The target was a phage protein.

Target sequence: MIEIDIKADLERLTGLSAYPVALPSSVLEGIVYQRISDPKMITGLAKTSLVQARFQITFQIPNDYSKALKLEKTVLSAWEGITHGYIGSYPVQAVQRGNFIQYKEEQTENRVIWRVTRDFIMTYPEDAE

Starting minibinder sequence: MPKEEIRLINELINAKTLEERYIAMRKLYKYYGKPMPTDYSDKQFEEYFELVKEVHAKELAKQ

Structure prediction before any mutation:
Amino acid sequence: MIEIDIKADLERLTGLSAYPVALPSSVLEGIVYQRISDPKMITGLAKTSLVQARFQITFQIPNDYSKALKLEKTVLSAWEGITHGYIGSYPVQAVQRGNFIQYKEEQTENRVIWRVTRDFIMTYPEDAE
Amino acid sequence: MPKEEIRLINELINAKTLEERYIAMRKLYKYYGKPMPTDYSDKQFEEYFELVKEVHAKELAKQ
């Protein structure tokens, strides 16, 4: 499944640990990846296994907004515009940038948690494993 | 790690049947306040379940 390759590629590109669903509560700094949707693409003449999935990638970084933006830009630059290529070892037809959201959580006087979130729209065969 | 989070991750580890795995995963999504995807086939769900279990169980083991 593509999430294995998403995890590996996020970790390779950023040097941070990547987690499905959410960061465990004990982890302050890391990346979250989540499949939000994956509708099948329907062709008129033949069924395909292609999906157009939306993945939400969140970069959680304590106290360093610039680092969060840099990490998002690193992943964006590597992934956006892929055409007939790969995420890790998983074949993808296209990767497009999606929505961008950022916010902060003030936990204490000395700890602000920055969360930078980028959606990616990935077109890939769901059974290519 | 909070006691409830530990309990939920242990539920993932101990889930044996497909039904138990769906229940455990739904509880985990609810705990983190996330919507659970519903478009997985049972095969895709089981592969994703193993990924989620492996990653979160490794983090628990560091406690």

All structures and outcomes described here were predicted by a model, and none was measured experimentally.

The first mutant changed binder methionine 1 to tyrosine and leucine 51 to valine. Binder Met1 had only grazed target Pro24 and Ser26, whereas Leu51, in helix 3, had rested against target Glu3 and Tyr33. The pair was predicted to be strongly deleterious, and the starting design remained the current lead. No reliable binding mode emerged. Shortening Leu51 may have weakened the packing of helix 3, but the two effects could not be separated.

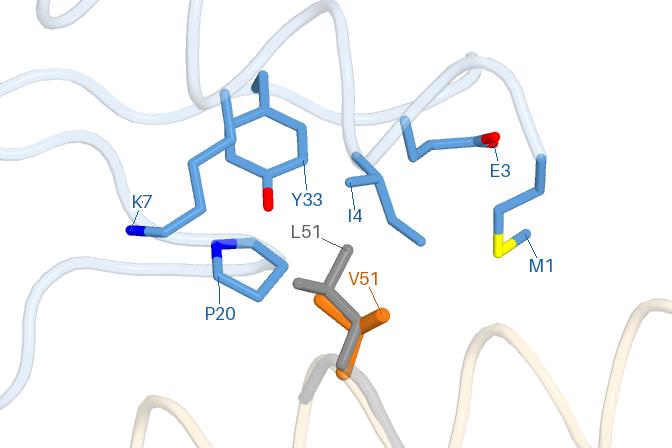
Leucine 51 to valine near target Glu3, Ile4 and Tyr33, with the old side chain in gray, the new one in orange and target residues in blue. Each close-up shows one of several predicted models, with close polar atoms joined by dashes; the text goes by what most predictions agree on, which may be fewer bonds.

Binder tyrosine 32 to methionine was combined with aspartate 39 to arginine. Tyr32, in helix 2, had touched target Ala22, and the loop residue Asp39 had lain near the like charge of target Asp38. By the model, this mutant was much less likely to bind, and it was discarded. It could not be placed on the target with confidence, so no contacts showed which substitution was responsible.

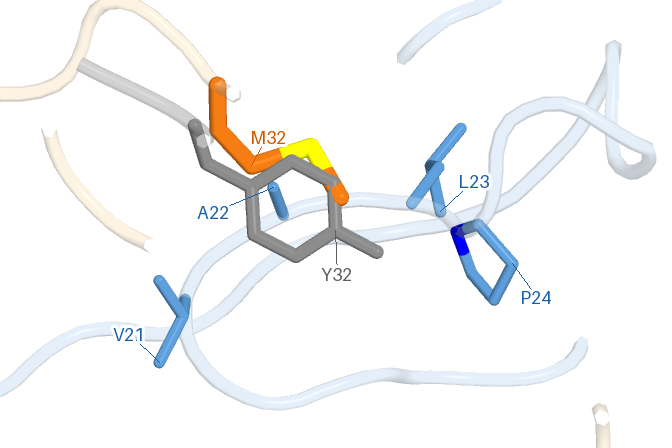
Tyrosine 32 to methionine beside target Val21, Ala22, Leu23 and Pro24.

Two substitutions in helix 3 followed, glutamate 47 to lysine and glutamate 59 to isoleucine. Glu47 had contacted target Met1, while Glu59 had hydrogen-bonded to target Tyr19 and lain against Tyr19, Pro24 and Val27. The combination was expected to reduce affinity and was not kept. Lys47 still met target Met1, but Ile59 lost the hydrogen bond and the Val27 contact. Binder Val52 and His56 also lost contacts, suggesting that this end of the helix had loosened.

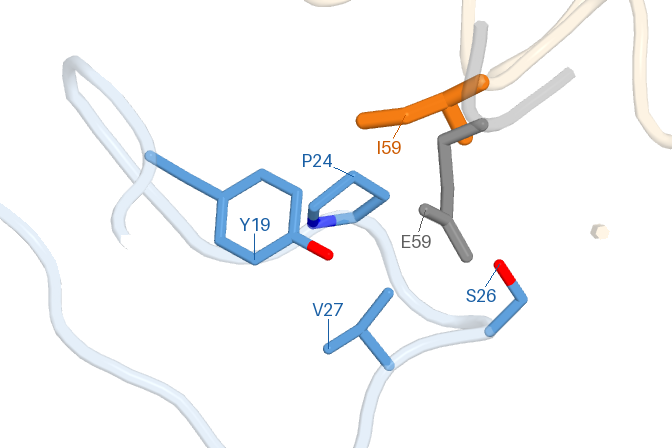
Glutamate 59 to isoleucine with target Tyr19, Pro24 and Val27.

The next mutant carried only glutamate 47 to lysine, at the binder position adjoining target Met1. It was predicted to be strongly beneficial and became the current lead. Lys47 formed a salt bridge with target Glu129, although binder Gln44 lost its hydrogen bond to target Glu126. A positive charge probably suited this acidic stretch better than a negative one. The result also implicated Ile59 in the preceding loss.

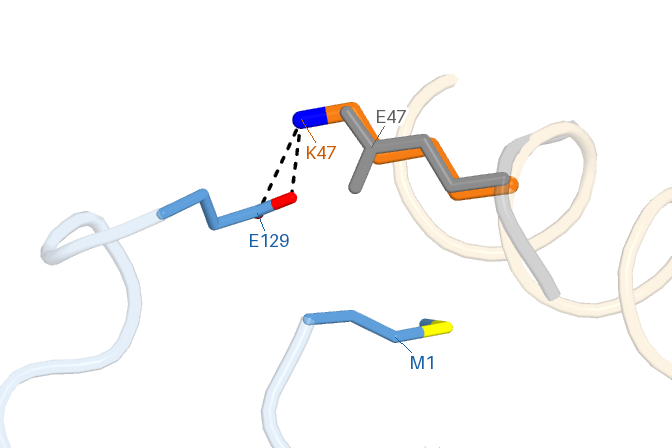
Glutamate 47 to lysine near target Met1 and Glu129.

Binder tyrosine 48 to phenylalanine removed the hydroxyl from a helix 3 ring that had lain across target Met1, Glu3 and Pro20. The substitution was predicted to be neutral and was not adopted. Phe48 retained these contacts and added target Val21, so the hydroxyl appeared dispensable.

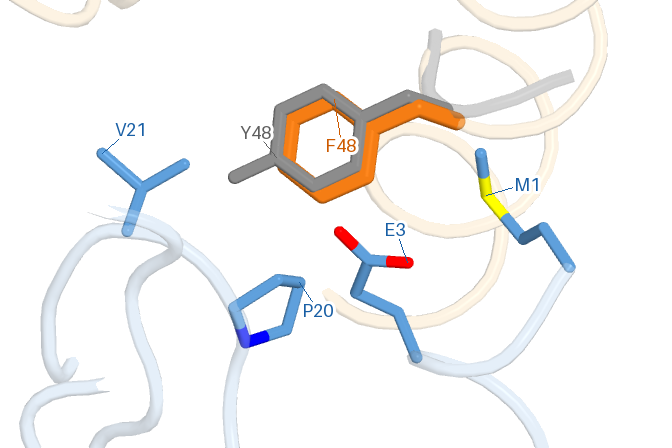
Tyrosine 48 to phenylalanine among target Met1, Glu3, Pro20 and Val21.

Further along helix 3, valine 55 to leucine enlarged a side chain nestled among target Lys7, Tyr19 and Pro20. A large reduction in affinity was expected, and valine was retained. The model found no dependable arrangement for the complex, possibly because the site had no room for the longer side chain.

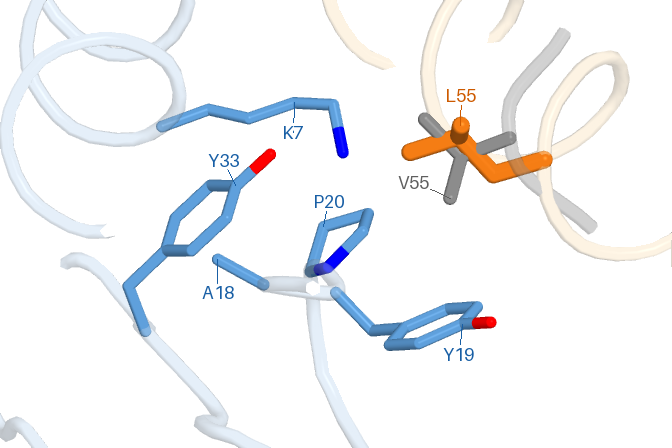
Valine 55 to leucine near target Lys7, Tyr19 and Pro20.

Binder valine 55 to asparagine placed a polar amide at the same site, against target Lys7, Tyr19 and Pro20. This mutant was far less likely to bind, by the model, and was set aside. Asn55 hydrogen-bonded to target Lys7 but no longer touched Tyr19, and binder Leu51 lost contact with target Ile4. The new bond apparently did not compensate for fitting a longer, polar group into a tight space.

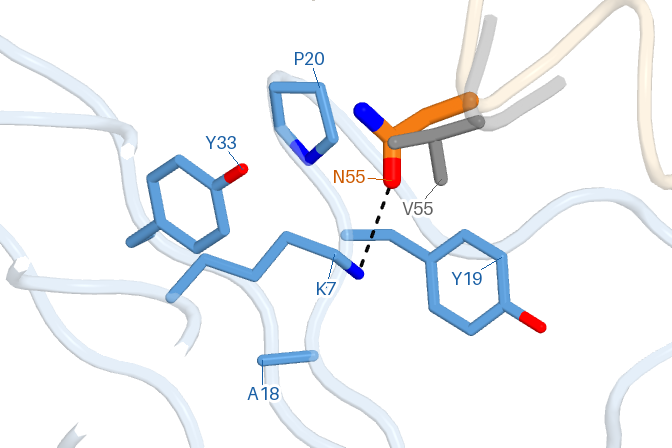
Valine 55 to asparagine with target Lys7, Tyr19 and Pro20.

In the binder loop preceding helix 3, tyrosine 40 was changed to tryptophan. Tyr40 had contacted target Met1 and Arg35 and hydrogen-bonded to Glu3. The substitution was predicted to be highly deleterious and was rejected. Trp40 merely brushed target Arg35. The bulkier ring probably could not occupy the same space, and it lacked the hydroxyl suited to the carboxylate of target Glu3.

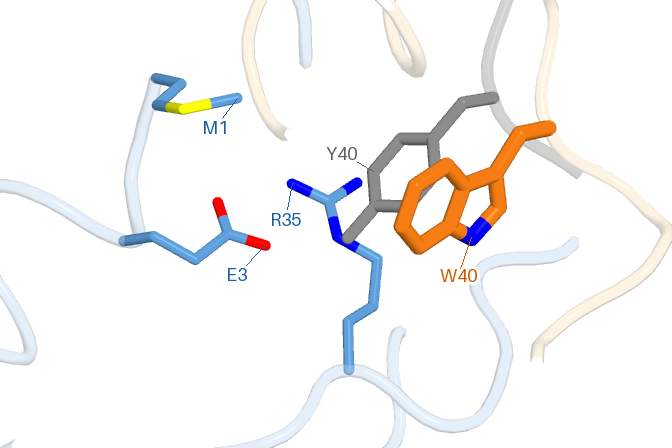
Tyrosine 40 to tryptophan beside target Met1, Glu3 and Arg35.

Glutamate 5 to asparagine shortened a helix 1 residue that had hydrogen-bonded to both the backbone and the side chain of target Ser25. It was expected to reduce affinity sharply, and the current lead stood. The binder shifted on the target, with Asn5 bonding instead to the backbone of target Leu23, and binder Lys34 and Tyr40 lost hydrogen bonds. The glutamate therefore seemed to help fix the binder's orientation.

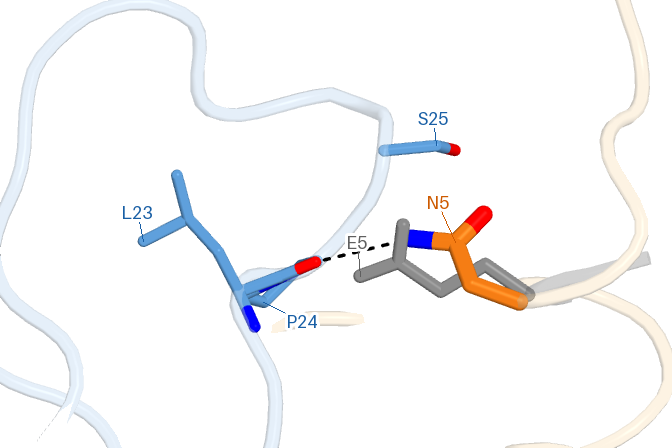
Glutamate 5 to asparagine near target Leu23, Pro24 and Ser25, with the old binder superimposed on the new pose.

Histidine 56 to phenylalanine altered a helix 3 residue that had touched target Pro24 and hydrogen-bonded to the backbone of Pro20. The mutant was expected to have enhanced affinity and became the current lead. Phe56 gave up the hydrogen bond but lay against both prolines. Aromatic rings pack well against proline, which may have outweighed the polar interaction.

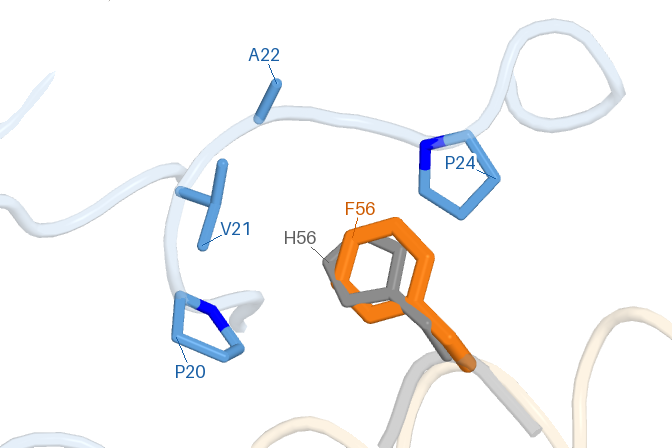
Histidine 56 to phenylalanine with target Pro20, Val21 and Pro24.

At the binder's C terminus, glutamine 63 to threonine replaced a hydrogen-bond partner of target Ser26. Predicted affinity was essentially unchanged, and glutamine stayed. Thr63 made no persistent contact with the target, implying that this terminal bond had contributed little.

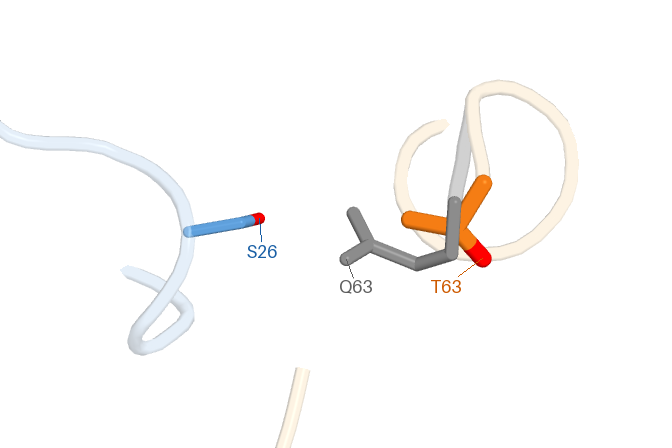
Glutamine 63 to threonine near target Ser26.

Binder proline 37 to tyrosine was paired with phenylalanine 56 to valine. The loop residue Pro37 had scarcely reached target Arg35, while Phe56 had covered target Pro20 and Pro24. Together the substitutions were predicted to be strongly deleterious, and neither was kept. Tyr37 contacted target Arg35 and Ile36 and hydrogen-bonded to Asp38, but Val56 had no stable contact. Loss of the ring at position 56 was a plausible cause, although removing the proline could also have disturbed the loop.

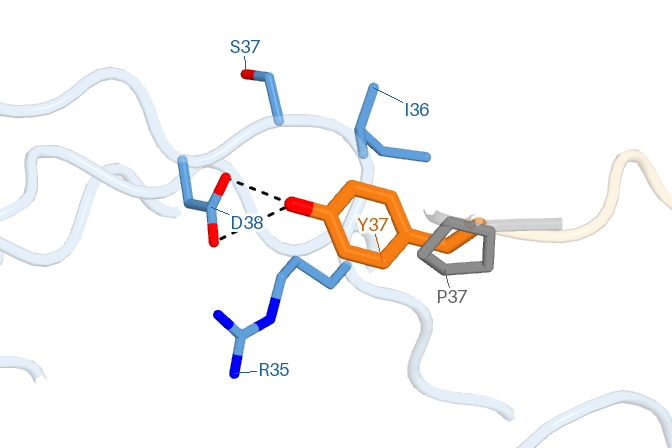
Proline 37 to tyrosine alongside target Arg35, Ile36 and Asp38.

Phenylalanine 56 to tyrosine added a hydroxyl to the binder ring lying on target Pro20 and Pro24. By the model, this mutant was about as likely to bind as the current lead, which was retained. Tyr56 kept both proline contacts, touched target Val21 and hydrogen-bonded to the backbone of Ala22. Ring packing again appeared to matter more here than a hydrogen bond.

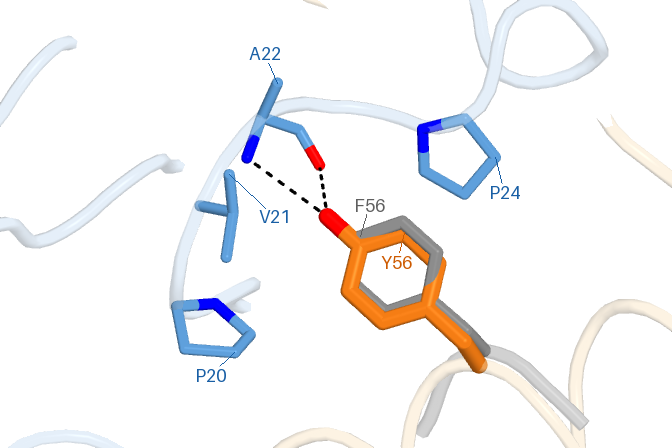
Phenylalanine 56 to tyrosine with target Pro20, Val21, Ala22 and Pro24.

Binder glutamate 5 to histidine put an imidazole in place of the carboxylate that had held target Ser25. A marked loss of affinity was predicted, and the mutant was dropped. His5 leaned on target Pro24 and made no hydrogen bonds to Ser25. As with asparagine, the likely cost was the loss of those bonds.

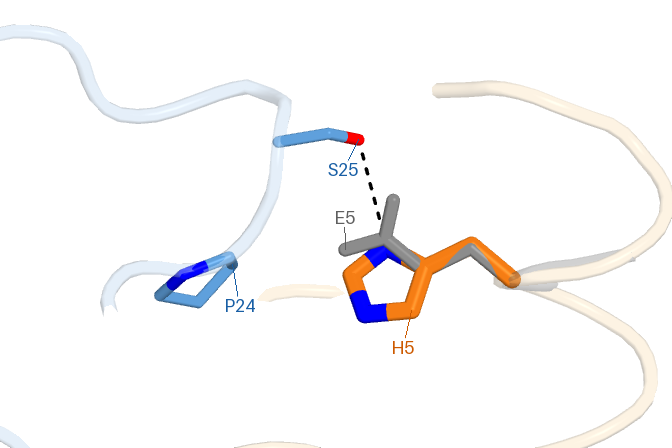
Glutamate 5 to histidine beside target Pro24 and Ser25.

Valine 55 to serine shrank the binder side chain that had contacted target Lys7, Tyr19 and Pro20. The substitution was predicted to be neutral and was not carried forward. Ser55 touched only target Pro20. This suggested that size mattered more than hydrophobicity at this position, although leucine and asparagine had been tried before the neighboring Phe56 was introduced.

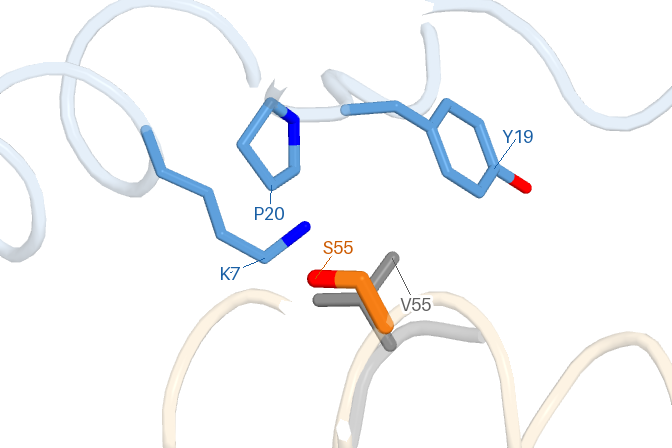
Valine 55 to serine among target Lys7, Tyr19 and Pro20.

Another mutant combined binder asparagine 14 to aspartate with lysine 34 to arginine. Asn14, in helix 1, had made no lasting target contact, whereas the loop residue Lys34 had hydrogen-bonded to target Gln34 and the backbone of Val21. The pair was predicted to be beneficial, and both substitutions entered the current lead. Asp14 remained off the interface, and Arg34 kept only the bond to target Gln34. Elsewhere, binder Gln44 gained contact with target Glu126, and binder Phe56 with target Val21. These changes did not clearly explain the gain, and neither substitution could be credited alone.

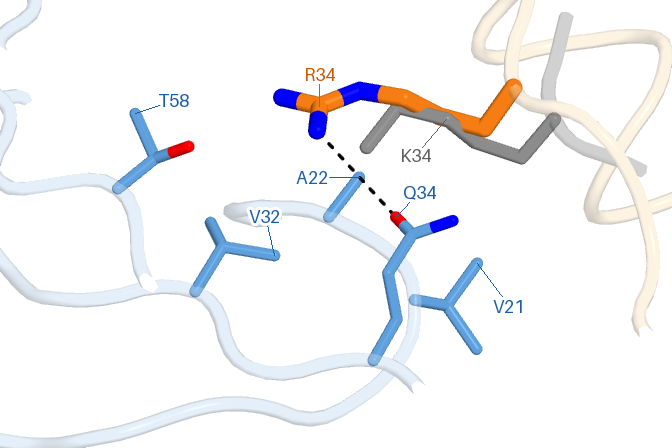
Lysine 34 to arginine near target Val21 and Gln34.

Binder tyrosine 48 to leucine removed the ring that had spanned target Met1, Glu3 and Pro20. The model judged this mutant less likely to bind, so tyrosine was kept. Leu48 reached only target Met1. Given the earlier tolerance of phenylalanine, this surface probably required the breadth of an aromatic ring.

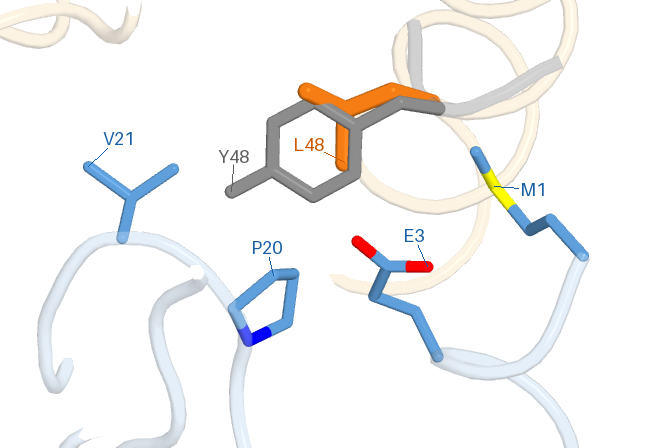
Tyrosine 48 to leucine with target Met1, Glu3 and Pro20.

Glutamate 59 to leucine replaced a binder residue that had hydrogen-bonded to target Tyr19 and rested against Tyr19 and Pro24. It was expected to reduce affinity and was not adopted. Leu59 touched target Pro24 alone. As with isoleucine, a nonpolar side chain could not bond to the tyrosine hydroxyl, which probably accounted for the loss.

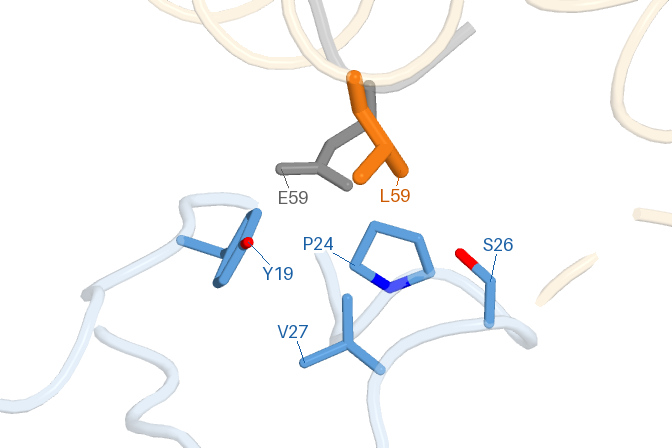
Glutamate 59 to leucine beside target Tyr19 and Pro24.

Binder leucine 28 to methionine was tested with glutamine 44 to arginine. Leu28, in helix 2, had contacted target Val21, and Gln44, in helix 3, had touched target Met1 and Glu126. The combination was predicted to be deleterious and was discarded. Met28 made no steady contact, and binder Phe56 also lost touch with target Val21. Arg44 formed salt bridges with target Asp38 and Glu126 but approached the positive charge of Arg35. Either that repulsion or the lost packing may have outweighed the new bridges.

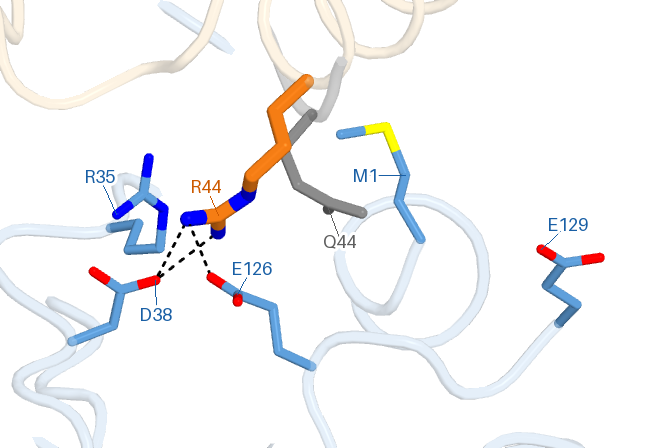
Glutamine 44 to arginine among target Arg35, Asp38 and Glu126.

The best design overall carried asparagine 14 to aspartate, lysine 34 to arginine, glutamate 47 to lysine and histidine 56 to phenylalanine. By the model, it was far more likely to bind than the starting design, and its interface was predicted with confidence.

Final minibinder sequence: MPKEEIRLINELIDAKTLEERYIAMRKLYKYYGRPMPTDYSDKQFEKYFELVKEVFAKELAKQ

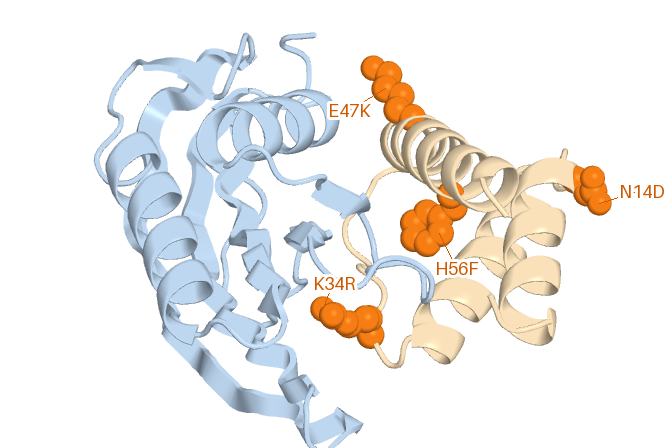
The whole final complex, with the target in pale blue, the binder in pale orange and side chains that differ from the start as orange spheres.

The predictions favored a binder whose helix 3 lay across the target's N-terminal residues and its Tyr19 to Pro24 segment. On that helix they favored lysine at position 47 facing target Glu129, phenylalanine or tyrosine at positions 48 and 56 against the target prolines, and a compact residue such as valine or serine at position 55. Around this core they favored keeping the polar links from binder Glu5 to target Ser25, binder Tyr40 to target Glu3, and binder Glu59 to target Tyr19. Binder Asp14 and Arg34 were supported only as a pair, and the case for keeping binder Leu28, Tyr32 and Leu51 rested on double mutants.

The predictions disfavored leucine or asparagine at binder position 55, tryptophan at position 40, aliphatic residues at positions 48 and 59, and replacements at position 5 that released target Ser25. A new hydrogen bond or salt bridge was not by itself a sign of improvement, particularly when existing packing was lost alongside it.